A protein surface that mixes charged side chains, greasy ones and exposed backbone poses a chemical problem: a binder has to pay for the water it strips from the polar groups while also fitting the nonpolar ones. We meet that problem on a DUF3297 family protein from a Betaproteobacteria bacterium, and our binder is a nanobody. Every structure and effect I describe is a computer prediction, with no experiment to confirm it.

Here is the target: MTEPTEKPALPDHLSADPRSPHHHPAIFEHDIGIRLNDKERNDVEEYCISEGWVKVPVGNSRDRKGNPLTIKLKGKVEAYYR

And here is the starting nanobody: QVQLVESGGGLVQAGGSLRLSCAVSGRTAFLLNYGWFRQAPGKEREFVATISSLRGIPLYADSVKGRFTISRDTAKNMVFLQMNSLKIEDTALYYCAVGYPVDDEYLYREEAYKYWGQGTQVTVSS

Numbering runs sequentially along each chain, not by an antibody scheme. Changes are always in the binder, and I flag target residues as such. We compare each variant with the reference, the best design so far. Initially that is the starting nanobody, which the model cannot place reliably on the target.

Under Tyr100Leu and Lys114Val, both in CDR3, predicted binding is worse. An aromatic ring and a positive charge give way to aliphatic groups, but with no reliable pose on either side, contacts cannot tell us why that hurts.

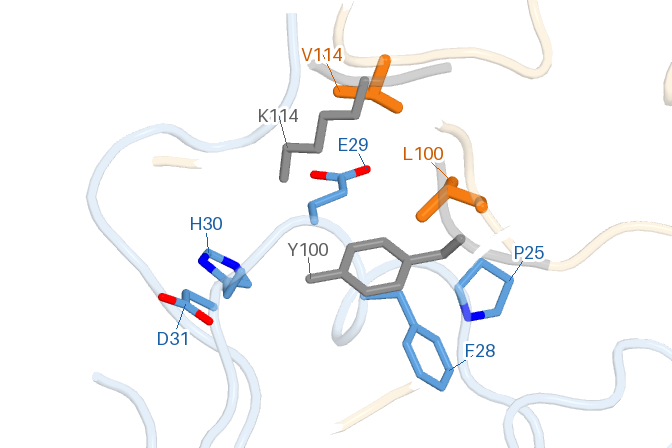
Tyr100Leu and Lys114Val near target Phe28 and Asp31, with old side chains gray, new ones orange and target residues blue. Only one of the repeated predictions is pictured each time, with dashes for its possible hydrogen bonds; the text counts only contacts that most of the models share.

In silico, Ala29Ser in CDR1 with Leu54Val in CDR2 should barely alter affinity. One adds a hydroxyl and the other shortens a greasy side chain, and the binder's position remains uncertain.

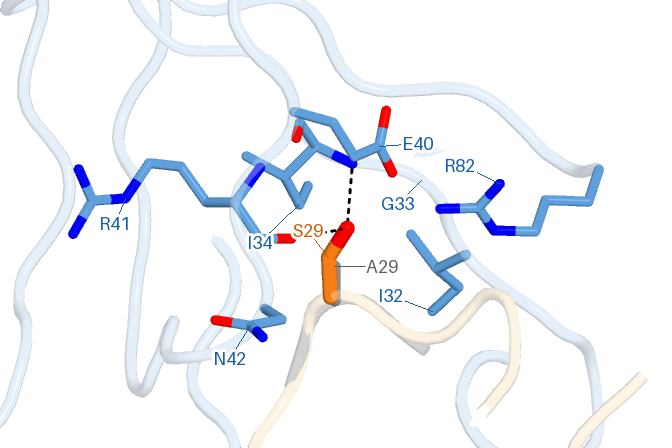
Ala29Ser near target Ile32, Arg41 and Asn42.

The thing to know about Tyr100Arg with Tyr108Pro is that the pair leaves the predicted interaction about where it was. CDR3 gives up two aromatic rings, and we still have no trustworthy contacts.

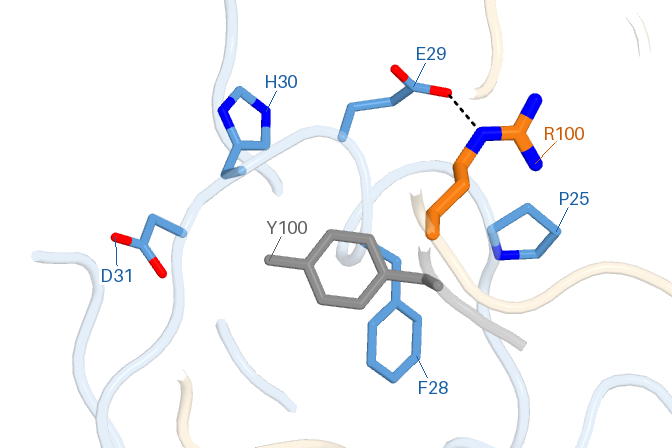
Tyr100Arg near target Phe28, Glu29 and Asp31.

The Arg27Pro and Ala29Ser variant is predicted to leave this binder far better able to bind. Now a definite pose appears. In CDR1, Pro27 rests against target Arg82. Ser29 hydrogen-bonds to the backbone of target Arg41, Asp43 and Val44, pairs its own backbone with target Asn42, and leans on Val44.

Proline plausibly stiffens the loop and removes a positive charge near Arg82, while serine offers a hydroxyl where alanine has none. Serine brought no gain alongside Leu54Val, so it may need the proline, though neither is tested alone. This pair becomes our reference.

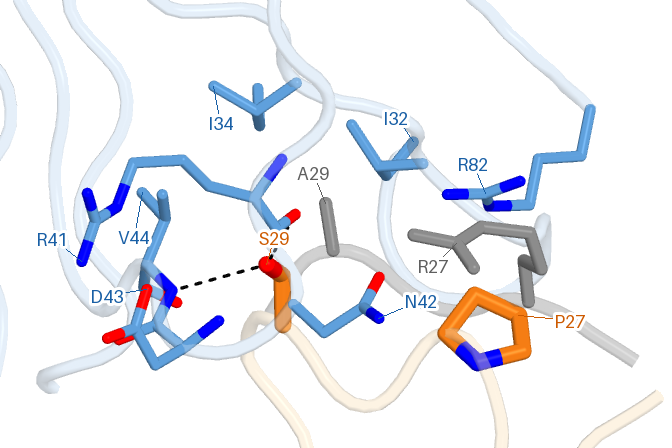
Arg27Pro and Ala29Ser with target Arg41, Asn42, Asp43, Val44 and Arg82.

Once Pro58Thr and Tyr100Arg are in the sequence, expected affinity is essentially unchanged. Position 58, in CDR2, has no lasting target contact either way. Arg100 keeps the tyrosine's contact with target Phe28 but loses its hydrogen bond to target Asp31, and binder Pro101 shifts from target Pro18 to Phe28. That bond seems dispensable here, and the reference stays.

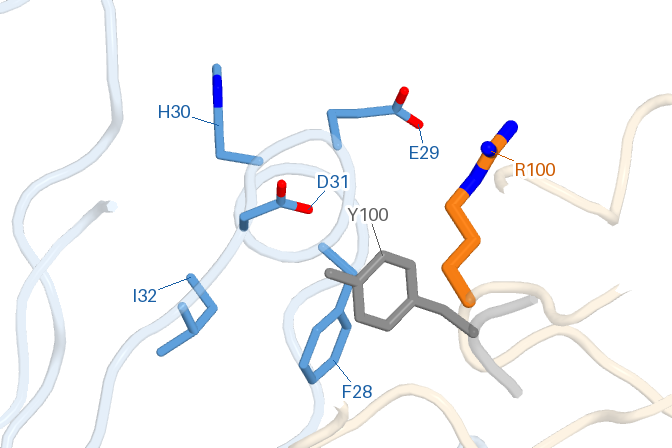
Tyr100Arg beside target Phe28 and Asp31.

With Pro27Arg and Gly99Ala, computed affinity falls steeply. Pro27's contact with target Arg82 disappears along with any dependable pose. Restoring arginine may undo the earlier gain, although a methyl group at CDR3 position 99, which had no stable contact, could also distort its loop.

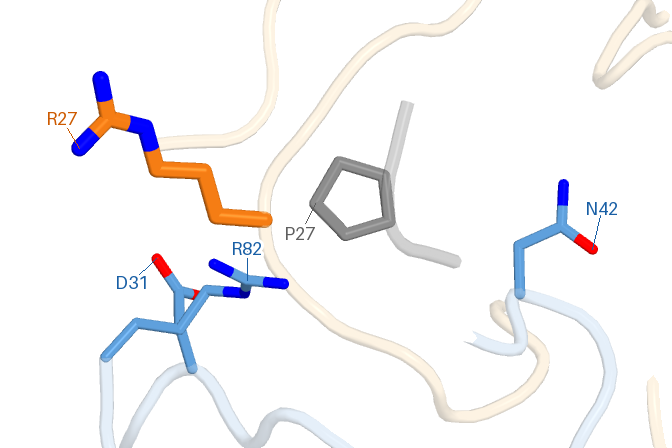
Pro27Arg near target Asn42 and Arg82.

Under Pro27Leu and Tyr115Pro, modelled binding is much worse. The binder no longer settles on the target. Leucine is nonpolar but lacks proline's backbone restraint, and proline at CDR3 position 115 cannot supply the tyrosine's hydrogen bond to target Asp31. Either could be responsible.

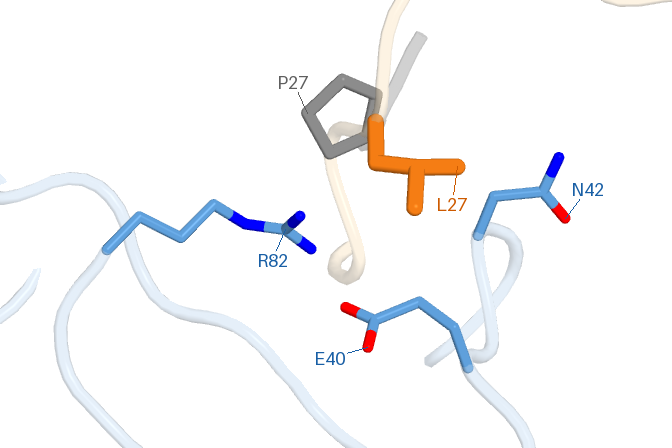
Pro27Leu near target Glu40, Asn42 and Arg82.

In silico, Ser52Asn with Ile57Thr should raise affinity. Neither CDR2 position holds a contact with the target, before or after. Elsewhere, the backbone of framework Ala75 gains a hydrogen bond to target Asn60, so the benefit may be an indirect adjustment of the pose. We carry both changes forward.

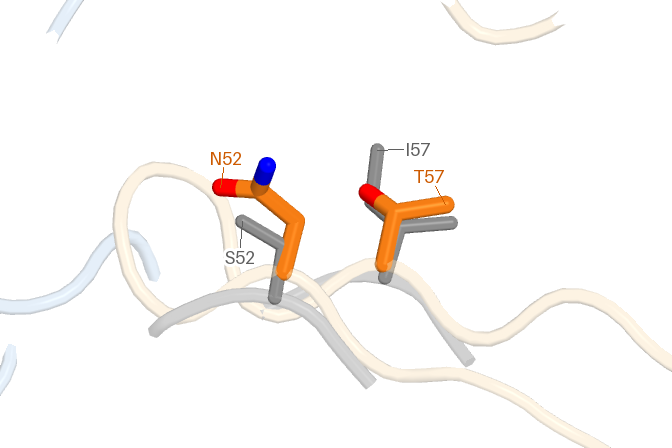
Ser52Asn and Ile57Thr, with no target residue close enough to draw.

The thing to know about Phe30Glu with Tyr100Phe is that it greatly weakens the predicted interaction. In the reference, CDR1's Phe30 nestles among target Leu14, Ala16, Phe28, Ile32, Ile34, Val44, Glu45 and Tyr47, and pairs its backbone with Val44. The variant has no reliable pose. Burying a carboxylate in that largely greasy pocket should be costly, though position 100 also loses the hydroxyl suited to its hydrogen bonds with target Asp31 and the His30 backbone.

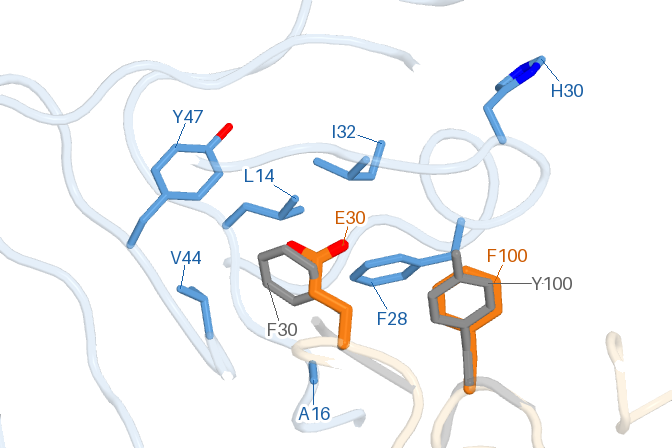
Phe30Glu and Tyr100Phe, laid onto the reference pose, with target Leu14, Phe28, Ile32 and Val44.

The Thr28Gln and Phe30Trp variant is expected to leave the binder far less able to bind. Again the pose dissolves. Thr28 hydrogen-bonds to the backbone of target Asn42, which the longer glutamine may overshoot, and tryptophan may be too bulky for the pocket.

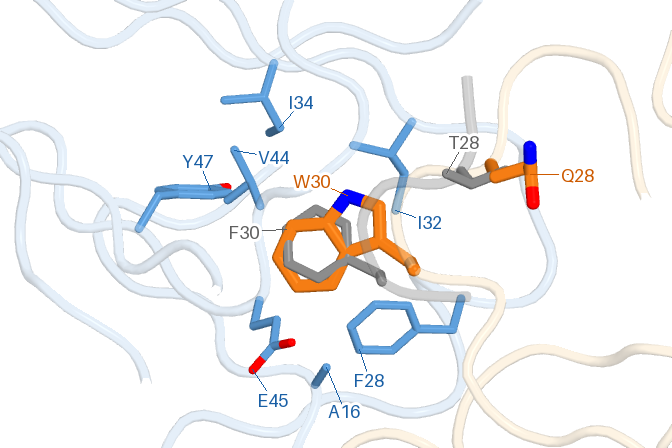
Thr28Gln and Phe30Trp with target Phe28, Ile32, Val44 and Tyr47.

Once Pro27Arg and Ser29Val are in place, predicted affinity is much lower. This time a pose survives for us to inspect. Arg27 gains a hydrogen bond to target Tyr80 but sits against the like charge of target Arg82. Val29, with no hydroxyl, merely rests on target Asn42, and all the serine's hydrogen bonds are gone.

Binder Thr28 and Phe30 also lose their bonds to the target backbone, and Thr74 leaves target Pro57. New contacts, from Gly26 to target Asn42 and Leu54 to target Ala16, apparently cannot compensate. I infer that CDR1's hydrogen bonds work as a set.

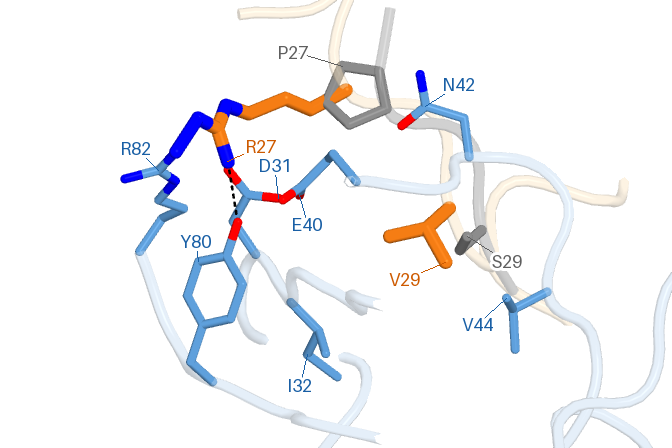
Pro27Arg and Ser29Val with target Asn42, Val44, Tyr80 and Arg82.

With Pro27Arg and Tyr100Arg together, modelled affinity drops sharply. No credible pose remains, so the contacts with target Arg82, Phe28, His30 and Asp31 can no longer be traced. Since Arg100 was tolerated in an earlier variant, suspicion falls mainly on position 27.

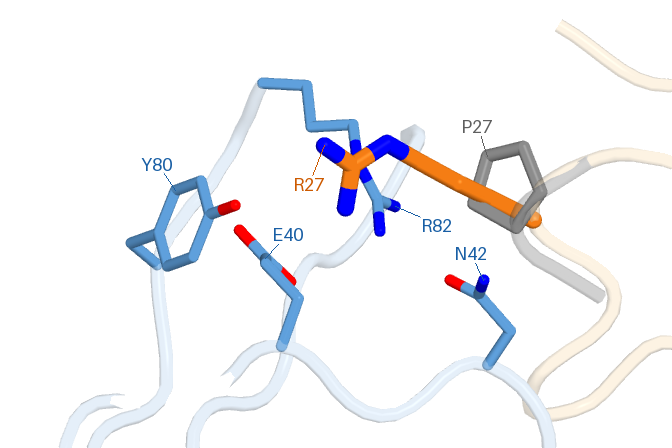
Pro27Arg near target Asn42, Tyr80 and Arg82.

Under Phe30Tyr and Tyr100Ser, predicted binding is far worse. The model loses its placement of the binder. Tyrosine would push a hydroxyl into the greasy pocket, while serine is probably too short to cover target Phe28 as Tyr100 does.

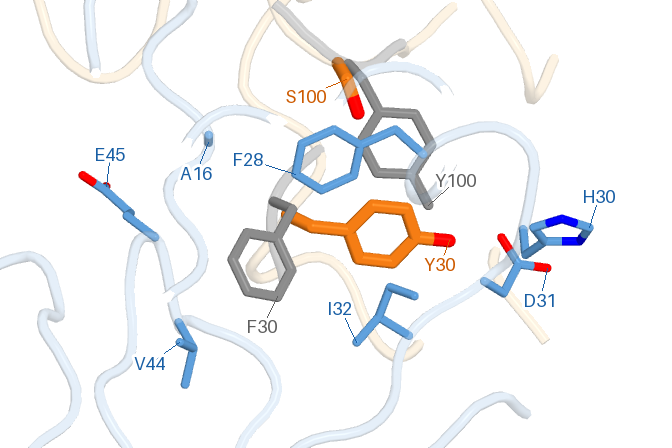
Phe30Tyr and Tyr100Ser, laid onto the reference pose, with target Phe28, Asp31, Ile32 and Val44.

In silico, Pro27Gln with Ser29Met should lower affinity greatly. Here too the pose is lost. Glutamine frees the backbone that proline restrained against target Arg82, and methionine brings bulk without a hydroxyl to the backbone around target Asn42.

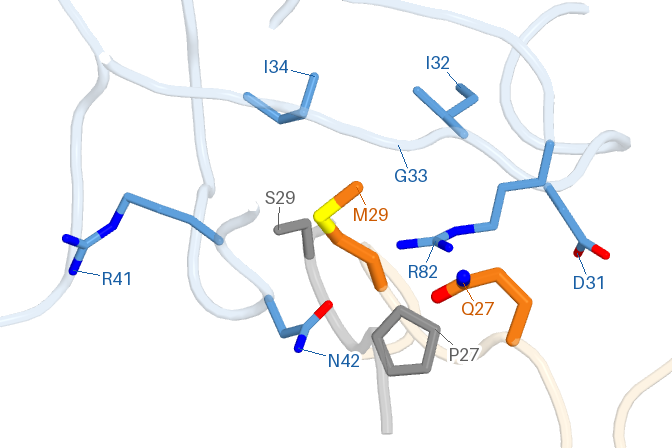
Pro27Gln and Ser29Met with target Arg41, Asn42 and Arg82.

The thing to know about Phe30Val with Tyr100Val is that it severely weakens the computed interaction. The binder has no settled position. Valine is hydrophobic, but probably too small to fill the pocket from position 30, and at position 100 it cannot hydrogen-bond to target Asp31 through its side chain.

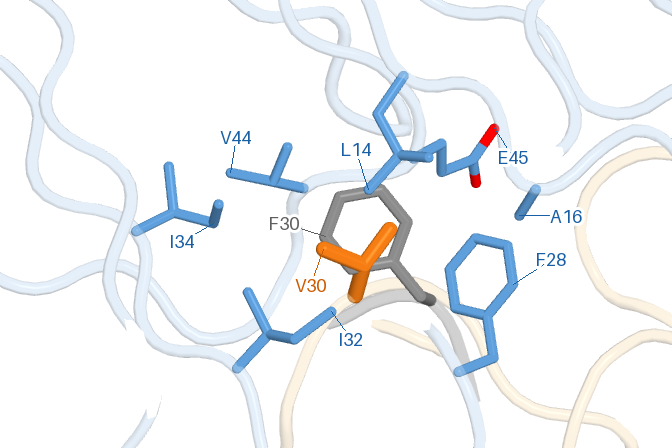
Phe30Val among target Leu14, Phe28, Ile32 and Val44.

The Ser29Arg and Phe30Leu variant is predicted to be much less able to bind. It too lacks a convincing pose. Arginine probably cannot fit where serine meets the target backbone, and leucine lacks phenylalanine's broad, flat face. With both changed, we cannot tell whether leucine alone would serve.

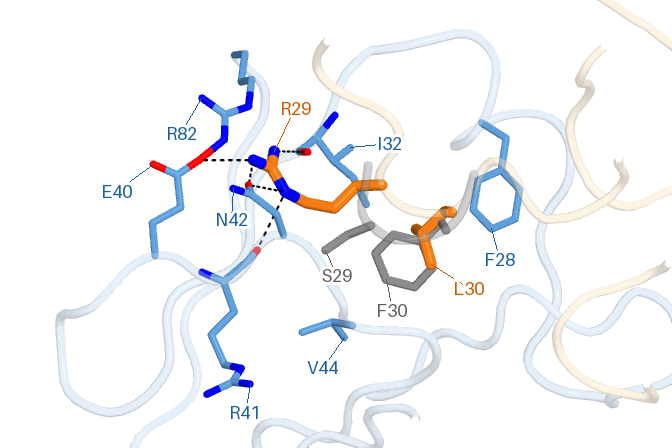
Ser29Arg and Phe30Leu with target Phe28, Arg41, Asn42 and Val44.

Once Gly26Leu and Leu32Arg are in CDR1, expected affinity is lower. Position 26 loses its faint touch on target Asn42, and position 32 trades packing on target Glu45 for a salt bridge to target Asp31. Binder Pro27 and Thr28 now lean on Asp31, and Pro27 swaps its packing on target Arg82 for a backbone hydrogen bond. Thr28 and Ser29 each lose a bond to the Asn42 backbone. The salt bridge seems not to repay this displacement of the loop.

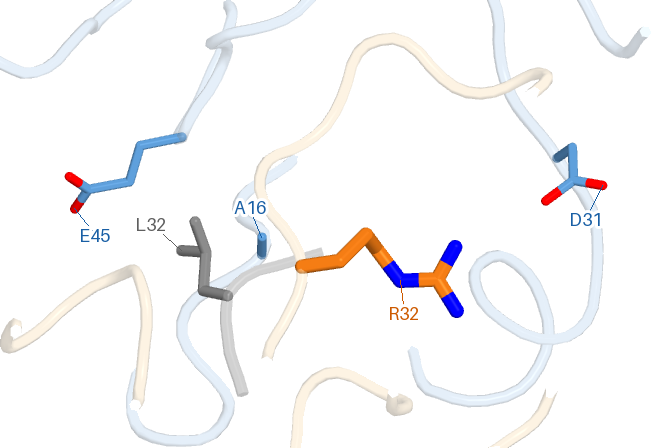
Leu32Arg with target Ala16, Asp31 and Glu45.

With Pro58Thr in CDR2 and Tyr106Leu in CDR3, predicted affinity rises. Neither position makes a sustained target contact in either design, so contacts do not explain the gain. Pro58Thr was neutral alongside Tyr100Arg, but that does not isolate the leucine's effect. Both changes join the reference.

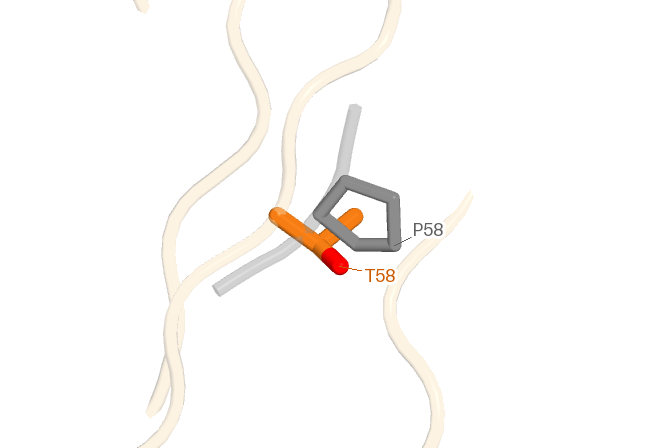
Pro58Thr, with no target residue near enough to show.

Under Pro27Arg and Thr28Ser, modelled binding is far worse. Arg27 lies against target Asn42 instead of Arg82. Ser28 keeps a hydroxyl, yet loses both of the threonine's bonds to the Asn42 backbone and only grazes target Ile32, Asn42 and Arg82. Binder Phe30 loses its packing on target Val44, and Tyr115 its bond to target Asp31, while Leu54, Tyr100 and Pro101 find other contacts. Without the proline and threonine's branch, the loop may simply sit differently.

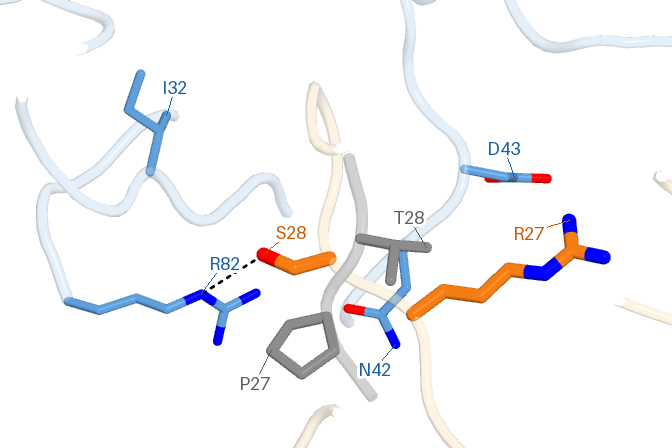
Pro27Arg and Thr28Ser with target Ile32, Asn42 and Arg82.

The best design therefore carries Arg27Pro, Ala29Ser, Ser52Asn, Ile57Thr, Pro58Thr and Tyr106Leu. It has a confidently modelled interface and is predicted to bind far better than the start.

Its sequence is: QVQLVESGGGLVQAGGSLRLSCAVSGPTSFLLNYGWFRQAPGKEREFVATINSLRGTTLYADSVKGRFTISRDTAKNMVFLQMNSLKIEDTALYYCAVGYPVDDELLYREEAYKYWGQGTQVTVSS

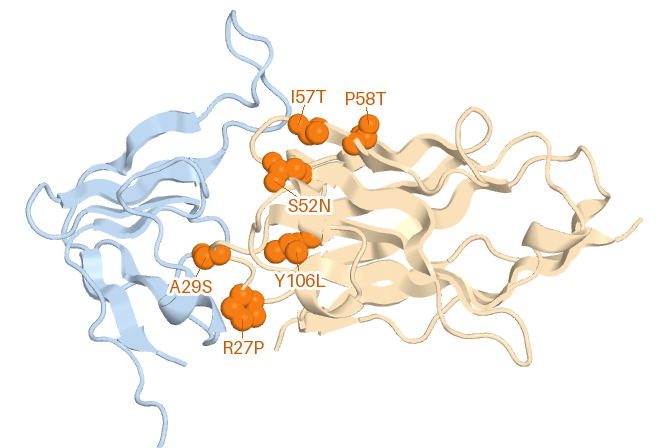
The final complex, with the target pale blue, the binder pale orange and side chains differing from the start as orange spheres.

So what does this target want? The predictions favor an interface centered on CDR1: a rigid proline at 27 against target Arg82, threonine at 28 and serine at 29 bonding to the target backbone around Asn42, and phenylalanine at 30 filling the hydrophobic pocket. Every variant that replaces one of these fares far worse, although each carries two changes.

Around that core, binder Tyr100, Lys114 and Tyr115 offer hydrogen bonds or positive charge to target Asp31, with arginine apparently tolerated at 100. Binder Arg55 forms a salt bridge with target Asp17, Leu32 and Pro101 add packing, and framework residues 73 to 75 hydrogen-bond to target Asn60. Positions 52, 57, 58 and 106 offer room for indirect gains. The predictions argue against arginine or other flexible residues at 27, bulk at 29, a charged, more polar or differently sized residue at 30, and any new contact bought by pulling CDR1 off the target's backbone.